Client: The target is complexin-2 from Bacillota, with this sequence: MNKNVQIPTELFYNLLKYFYTEEPTEELYKEIKISLKNKLDQMVKHDLYTQFKTANSIQEREEARQKYLNKIGINDNFRW

The starting minibinder is: SLENLSIEQLGELIEKLKEVFIAKVEKAAKKGKLSKYYEEDYLNDVDNISKVARKIVKAGDKQQLKAIIEFLIFAEYDLIEYVEQQ

In silico complex, binder last:
């Protein structure tokens, strides 16, 4: 696994402002939390997708595929 | 944001994303960066998605079309990462 993750430049600068300035505002804190939550959610979705494409067995592949489809919100009646 | 698009516009976006994805799969396969197994696996997903997307368009379910678009975006991202590791 890559030990680095990519984040938007704006998130990086907001983290710097929050931790390294004298005036971390509640608005900045909320913006950072939302951005981190979205990044973590995207990483979970990506990991599930990767598991389904690289699973070692048909059963593991199908289980991961269903978890991924659940995570992105595809209804059962529209699955393939 | 996809919120302002009609069902028809979402369906058209799905077709354009599909075309881009297929082109990337074929390019990677021609470069020897993608095995025949993975090429067929990716293209099979796209074919199934096309069939499901038409069904969703008929049902008029925008939220499901947006979820299909997300699937295609992650599929393209996964393809790019796989090819870069080869």
């Amino acid at each position: 696994m890559n030990k680095n993750v990519q984040i938007p430049t704006e998130l990086f600068y907001n983290l710097l402002k929050y931790f390294y300035t004298e005036e971390p505002t509640e608005e900045l804190y909320k913006e950072i939390k939302i951005s981190l939550k979205n990044k973590l959610d995207q990483m979970v979705k990506h990991d599930l997708y990767t598991q389904f494409k690289t699973a070692n067995s048909i059963q593991e592949r199908e289980e991961a595929r269903q978890k991924y489809l659940n995570k992105i919100g595809i209804n059962d009646n529209f699955r393939w | 944001s996809l919120e302002n698009l009609s069902i028809e516009q979402l369906g058209e976006l799905i077709e354009k994303l599909k075309e881009v994805f297929i082109a990337k799969v074929e390019k990677a396969a021609k470069k020897g960066k993608l095995s025949k197994y993975y090429e067929e696996d990716y293209l099979n997903d796209v074919d199934n998605i096309s069939k499901v997307a038409r069904k969703i368009v008929k049902a008029g379910d925008k939220q499901q079309l947006k979820a299909i678009i997300e699937f295609l975006i992650f599929a393209e991202y996964d393809l790019i990462e796989y090819v870069e590791q080869q």

Consultant: Every structure and binding effect here is a computer prediction rather than a measurement.

Client: The binder's Ala67, on helix 3, grazes the target's Ile72, Gly73 and Ile74, and its Glu81 grazes His46. Are Ala67Phe and Glu81His together likely to hurt the interaction?

Consultant: No, the predicted interaction stays about the same. Phe67 rests against the target's Ile72 and Gly73, while His81 finds no lasting partner. Elsewhere, the binder's Asp41 loses its salt bridge to the target's Arg61. The starting design remains the template for further mutations.

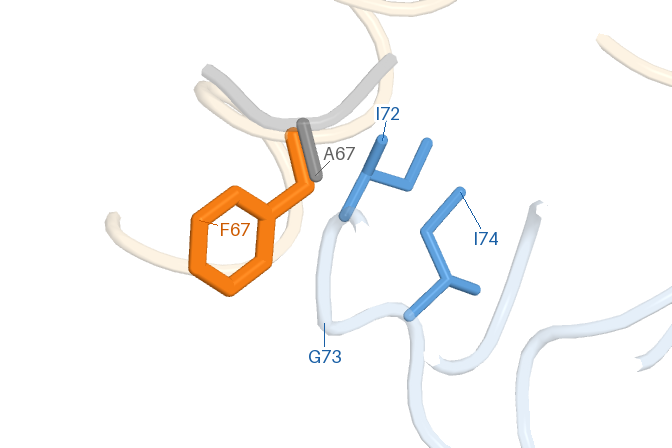
Ala67Phe beside target Ile72, Gly73 and Ile74, with the old side chain gray, the new one orange and target residues blue. Dashes in these pictures mark polar contacts in a single prediction; the text goes by what most predictions agree on, which may be fewer bonds.

Client: The binder's Glu70 lies against the target's Lys45 and Ile72, forming a salt bridge with the lysine. How does Glu70Gln affect recognition?

Consultant: Predicted recognition looks essentially the same. Gln70 keeps the packing and hydrogen-bonds to Lys45, so a neutral polar group seems an adequate substitute for the charge. The template keeps Glu70.

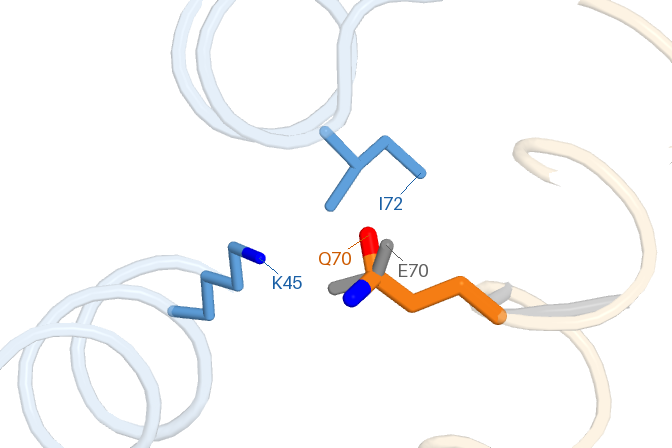
Glu70Gln with target Lys45 and Ile72.

Client: The binder's Tyr42, on helix 2, leans on the target's Lys53. What's the likely effect of Tyr42Asp with Ala67Tyr, at the lightly touching alanine?

Consultant: Likely a loss in binding. The complex has no reliable predicted arrangement, and this design alone cannot show which mutation is responsible. Neither is kept.

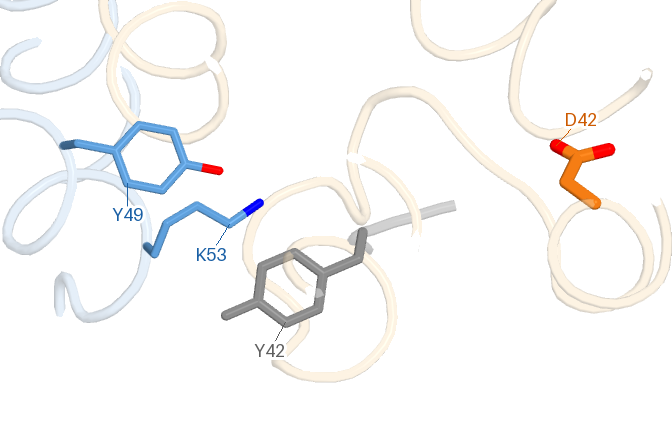
Tyr42Asp, laid onto the template's pose, with target Tyr49 and Lys53.

Client: Predict the consequence for target engagement of Glu81Ser, where the binder only brushes the target's His46.

Consultant: Probably no change in engagement. Like histidine, serine makes no persistent contact here, suggesting that position 81 contributes little. The template stands.

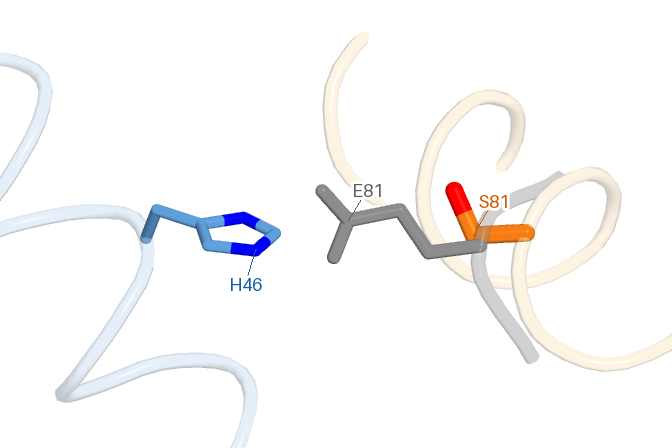
Glu81Ser near target His46.

Client: The binder's Gln64, on helix 3, hydrogen-bonds to the target's backbone at Gly73 and Asn75 and packs against its Ile74, Asn75 and Phe78. Is Gln64Leu likely to hurt?

Consultant: Yes, it likely hurts, and no dependable binding mode emerges. Leucine cannot hydrogen-bond through its side chain, so the glutamine's amide may be what anchors this target loop. Gln64 stays.

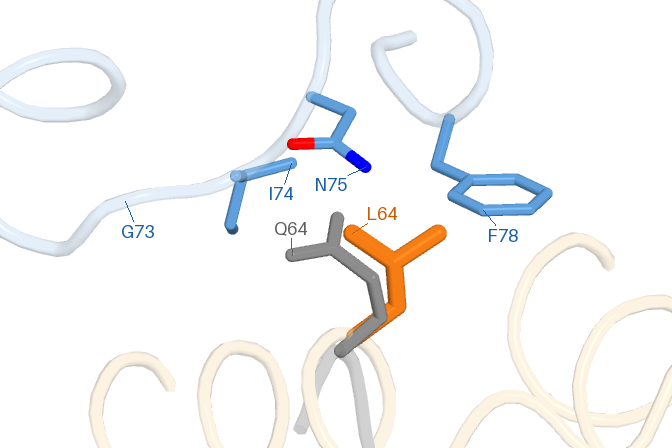
Gln64Leu, laid onto the template's pose, with target Gly73, Ile74, Asn75 and Phe78.

Client: What does Tyr42Asp alone do to recognition, replacing the ring that rests on the target's Lys53?

Consultant: Predicted recognition suffers, again without a trustworthy pose, so this mutation could account for the earlier pair's loss. Aspartate might seem a natural partner for lysine, but a ring against the lysine's hydrocarbon stem may matter more, especially with the binder's Asp41 and Asp45 already supplying charge. Tyr42 stays.

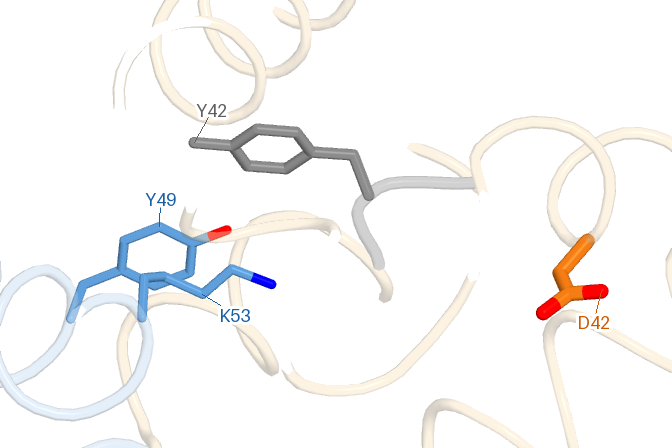
Tyr42Asp, laid onto the template's pose, with target Tyr49 and Lys53.

Client: The binder's Asp45, also on helix 2, forms a salt bridge with the target's Lys53. What's the likely effect of Asp45Glu?

Consultant: Likely a gain in binding. Glu45 makes the same salt bridge, and the binder's Glu70 and Phe74 actually stop packing on the target's Lys45, so the contacts don't explain the gain. Glutamate's longer reach or greater preference for helices may help. This design becomes the template.

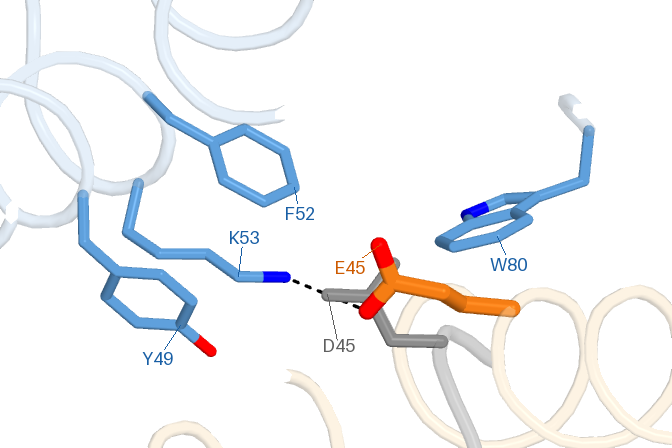
Asp45Glu with target Tyr49, Phe52, Lys53 and Trp80.

Client: The binder's Ile56 touches the target's Phe78, and its Phe71, on helix 3, sits among Phe52, Tyr68, Leu69, Ile72 and Trp80. Predict the consequence of Ile56Val with Phe71Tyr.

Consultant: Probably stronger engagement. Val56 still reaches Phe78. Tyr71 keeps the target's Tyr68, Leu69 and Trp80 but exchanges Phe52 and Ile72 for Tyr49, while the binder's Asn48 and Ile68 come away from Trp80. The ring may sit better in this aromatic patch, though neither mutation can be credited separately. Both enter the template.

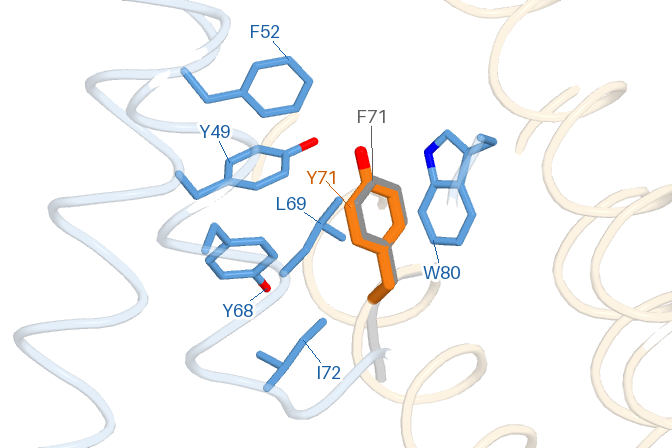
Phe71Tyr with target Tyr49, Phe52, Tyr68, Leu69, Ile72 and Trp80.

Client: The binder's Phe74, on helix 3, now lies against the target's His46 and Tyr49. Is Phe74Ile likely to hurt?

Consultant: No, it should actually help. Ile74 keeps both partners and adds the target's Lys45 and Tyr68. The binder's Glu45 also gains a hydrogen bond to Tyr49 and packs on Phe52. A compact, branched side chain probably lets the helices nest more closely than a ring does. Ile74 joins the template.

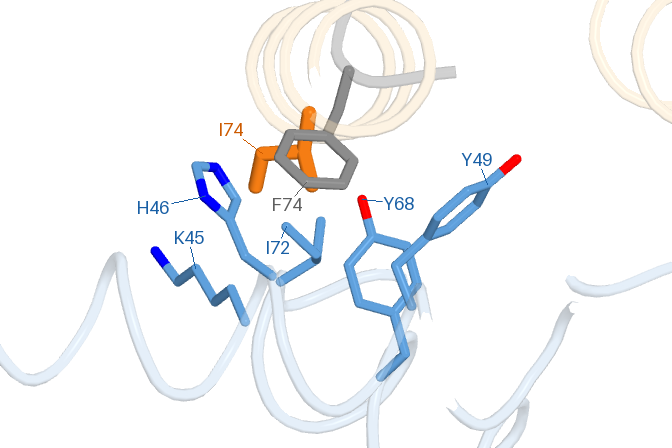
Phe74Ile with target Lys45, His46, Tyr49, Tyr68 and Ile72.

Client: Next to that isoleucine, the binder's Ala75 packs on the target's Tyr49. How do Ile74Gln and Ala75Val affect recognition?

Consultant: Predicted recognition suffers badly. Gln74 loses the target's Lys45 and His46, Val75 hardly reaches Tyr49, and the binder's Glu45 gives up its hold on Tyr49 and Phe52. Polarity at 74, extra bulk at 75, or both may spoil the fit. Both are discarded.

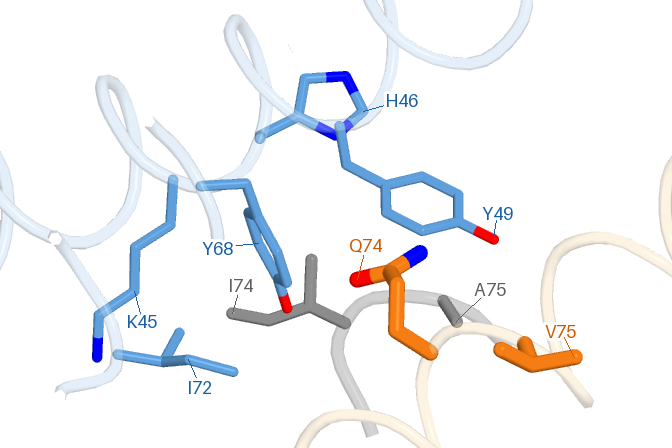
Ile74Gln and Ala75Val with target Lys45, His46, Tyr49, Tyr68 and Ile72.

Client: What's the likely effect of Ile74Tyr, given the isoleucine's contacts with the target's Lys45, His46, Tyr49 and Tyr68?

Consultant: Likely a loss in binding. Tyr74 hydrogen-bonds to His46 but, like phenylalanine, packs only on His46 and Tyr49. The binder's Glu45 and Tyr71 also lose interactions with Tyr49. Shape seems to count for more here than an added hydrogen bond, and Ile74 stays.

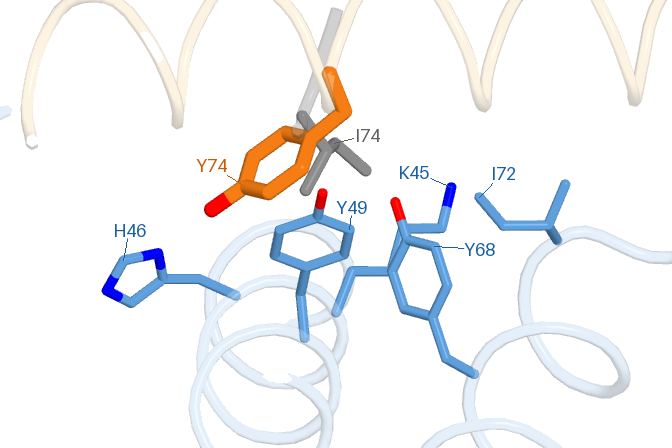
Ile74Tyr with target Lys45, His46, Tyr49, Tyr68 and Ile72.

Client: The binder's Gln64 holds the target's Gly73 to Asn75 loop, and its Asp78 packs on Tyr49 and hydrogen-bonds to Thr50. Predict the consequence of Gln64Arg with Asp78Gln.

Consultant: Probably much weaker engagement, with no credible docked structure. Arginine is longer than glutamine and its side chain cannot accept hydrogen bonds, so it may fit the loop poorly. That agrees with the leucine result, but Asp78Gln could share the blame. Neither is kept.

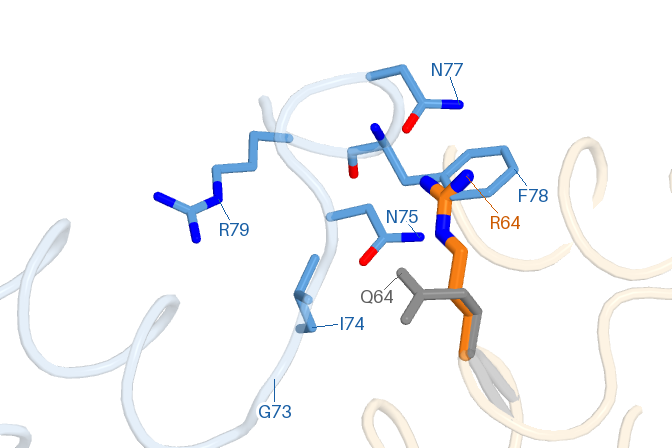
Gln64Arg, laid onto the template's pose, with target Gly73, Ile74, Asn75 and Phe78.

Client: The binder's Glu70 pairs with the target's Lys45, and its Ala75 meets Tyr49. Are Glu70Leu and Ala75Met likely to hurt?

Consultant: Yes, they likely hurt. Leu70 still packs on Lys45 and Ile72 but offers the lysine no polar partner. Met75 still meets Tyr49, while the binder's Tyr71 loses a backbone hydrogen bond with the target's Tyr68. Lost polarity or added bulk could be responsible. The template is unchanged.

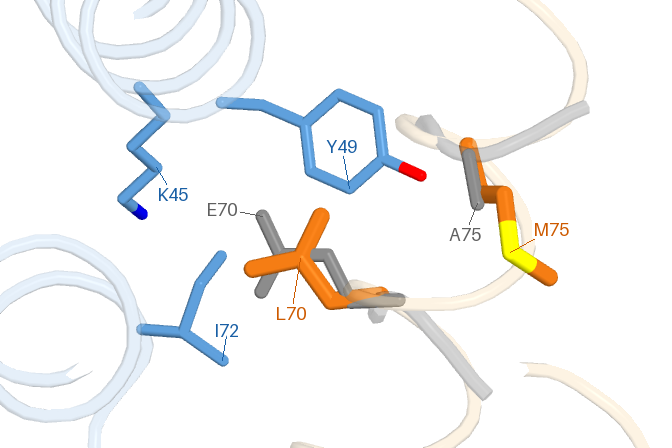
Glu70Leu and Ala75Met with target Lys45, Tyr49 and Ile72.

Client: The binder's Asp61, in a loop, skims the target's Asn75 and Phe78. What does Asp61Glu do to recognition?

Consultant: Predicted recognition looks essentially the same. Glu61 and the binder's Ala59 now rest on Phe78, while its Asp78 stops packing on the target's Thr50. Extra contact at this edge apparently adds little, and the template keeps Asp61.

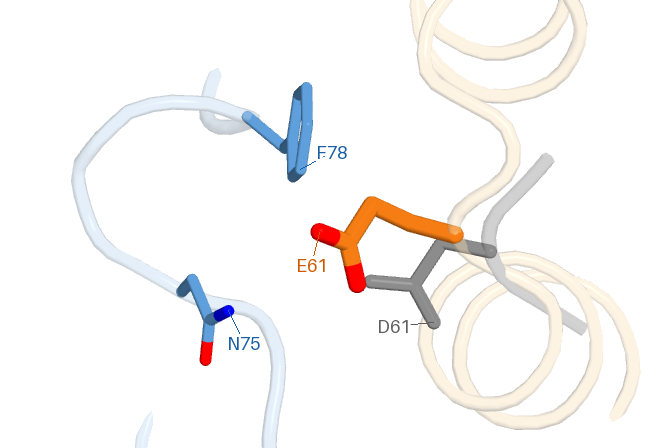
Asp61Glu with target Asn75 and Phe78.

Client: The binder's Tyr71 packs among the target's Tyr49, Tyr68, Leu69 and Trp80. What's the likely effect of Tyr71Val?

Consultant: Likely a large loss in binding. Val71 touches the target's Tyr68, Ile72, Ile74 and Trp80, but loses Tyr49, Leu69 and the backbone hydrogen bond with Tyr68. Valine is probably too small for a space that phenylalanine or tyrosine can fill. Tyr71 stays.

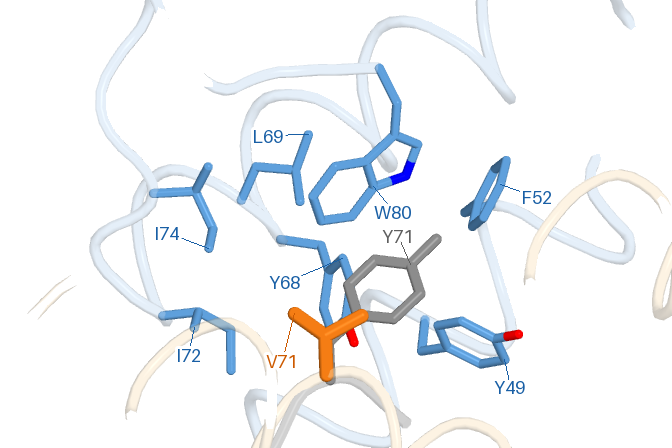
Tyr71Val with target Tyr49, Phe52, Tyr68, Leu69, Ile72, Ile74 and Trp80.

Client: The binder's Glu84, near the end of helix 3, has no regular target contact. Predict the consequence of Glu84Ala.

Consultant: Probably no change in engagement. Alanine makes no lasting contact either, as expected away from the interface. The template stands.

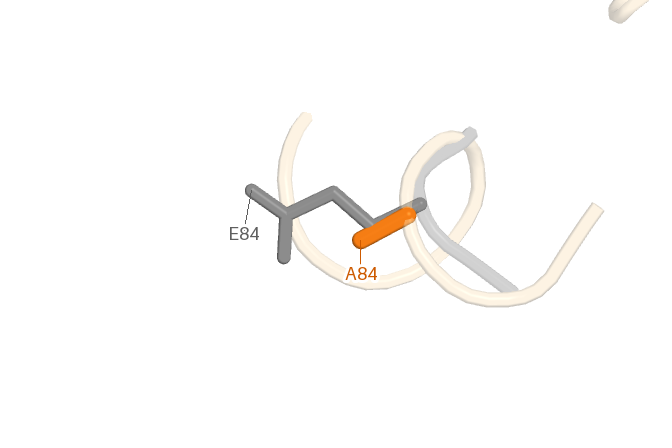
Glu84Ala, with no target residue close enough to draw.

Client: The binder's Glu45 bridges to the target's Lys53, hydrogen-bonds to Tyr49 and packs on Tyr49 and Phe52. Is Glu45Gly likely to hurt?

Consultant: Yes, it likely hurts a great deal. Glycine loses all those contacts, and its flexibility may also loosen helix 2. Glu45 stays.

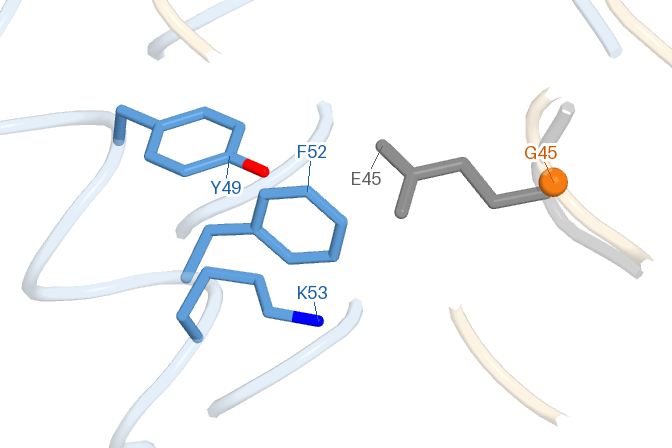
Glu45Gly with target Tyr49, Phe52 and Lys53.

Client: Which design comes out best overall?

Consultant: The one carrying Asp45Glu, Ile56Val, Phe71Tyr and Phe74Ile. It is predicted to bind far better than the starting design, with a confidently modelled interface. Its sequence is: SLENLSIEQLGELIEKLKEVFIAKVEKAAKKGKLSKYYEEDYLNEVDNISKVARKVVKAGDKQQLKAIIEYLIIAEYDLIEYVEQQ

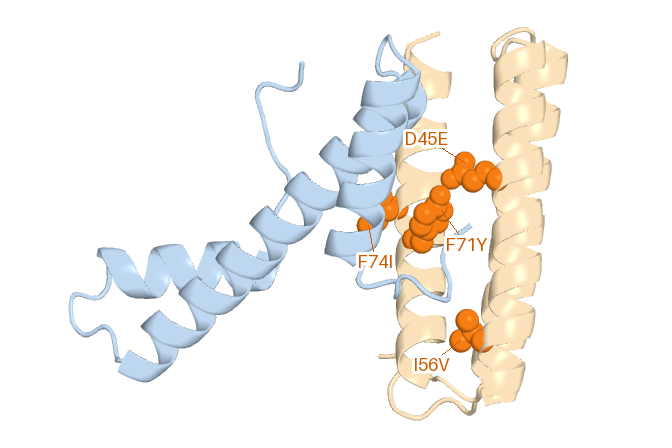
The final complex, with the target pale blue, the binder pale orange and side chains that differ from the start as orange spheres.

Client: What does this target want from a binder?

Consultant: On helix 3, the predictions favor an aromatic ring at 71, among the target's Tyr49, Tyr68, Leu69 and Trp80, and a compact hydrophobic isoleucine at 74. They favor glutamine at 64 to hydrogen-bond with the target's loop, and glutamate or glutamine at 70 to meet Lys45. On helix 2, they favor glutamate at 45 and tyrosine at 42 around the target's Lys53, while the binder's Ile49, Val52 and Val56 cover the patch formed by Phe78 and Trp80.

They argue against aspartate at 42, glycine at 45, leucine at 64, valine at 71 and aromatic rings at 74. Arginine at 64, leucine at 70, glutamine at 74 or 78 and larger residues at 75 are also suspect, though each appears only alongside another mutation. The substitutions at 61, 81 and 84 make little predicted difference.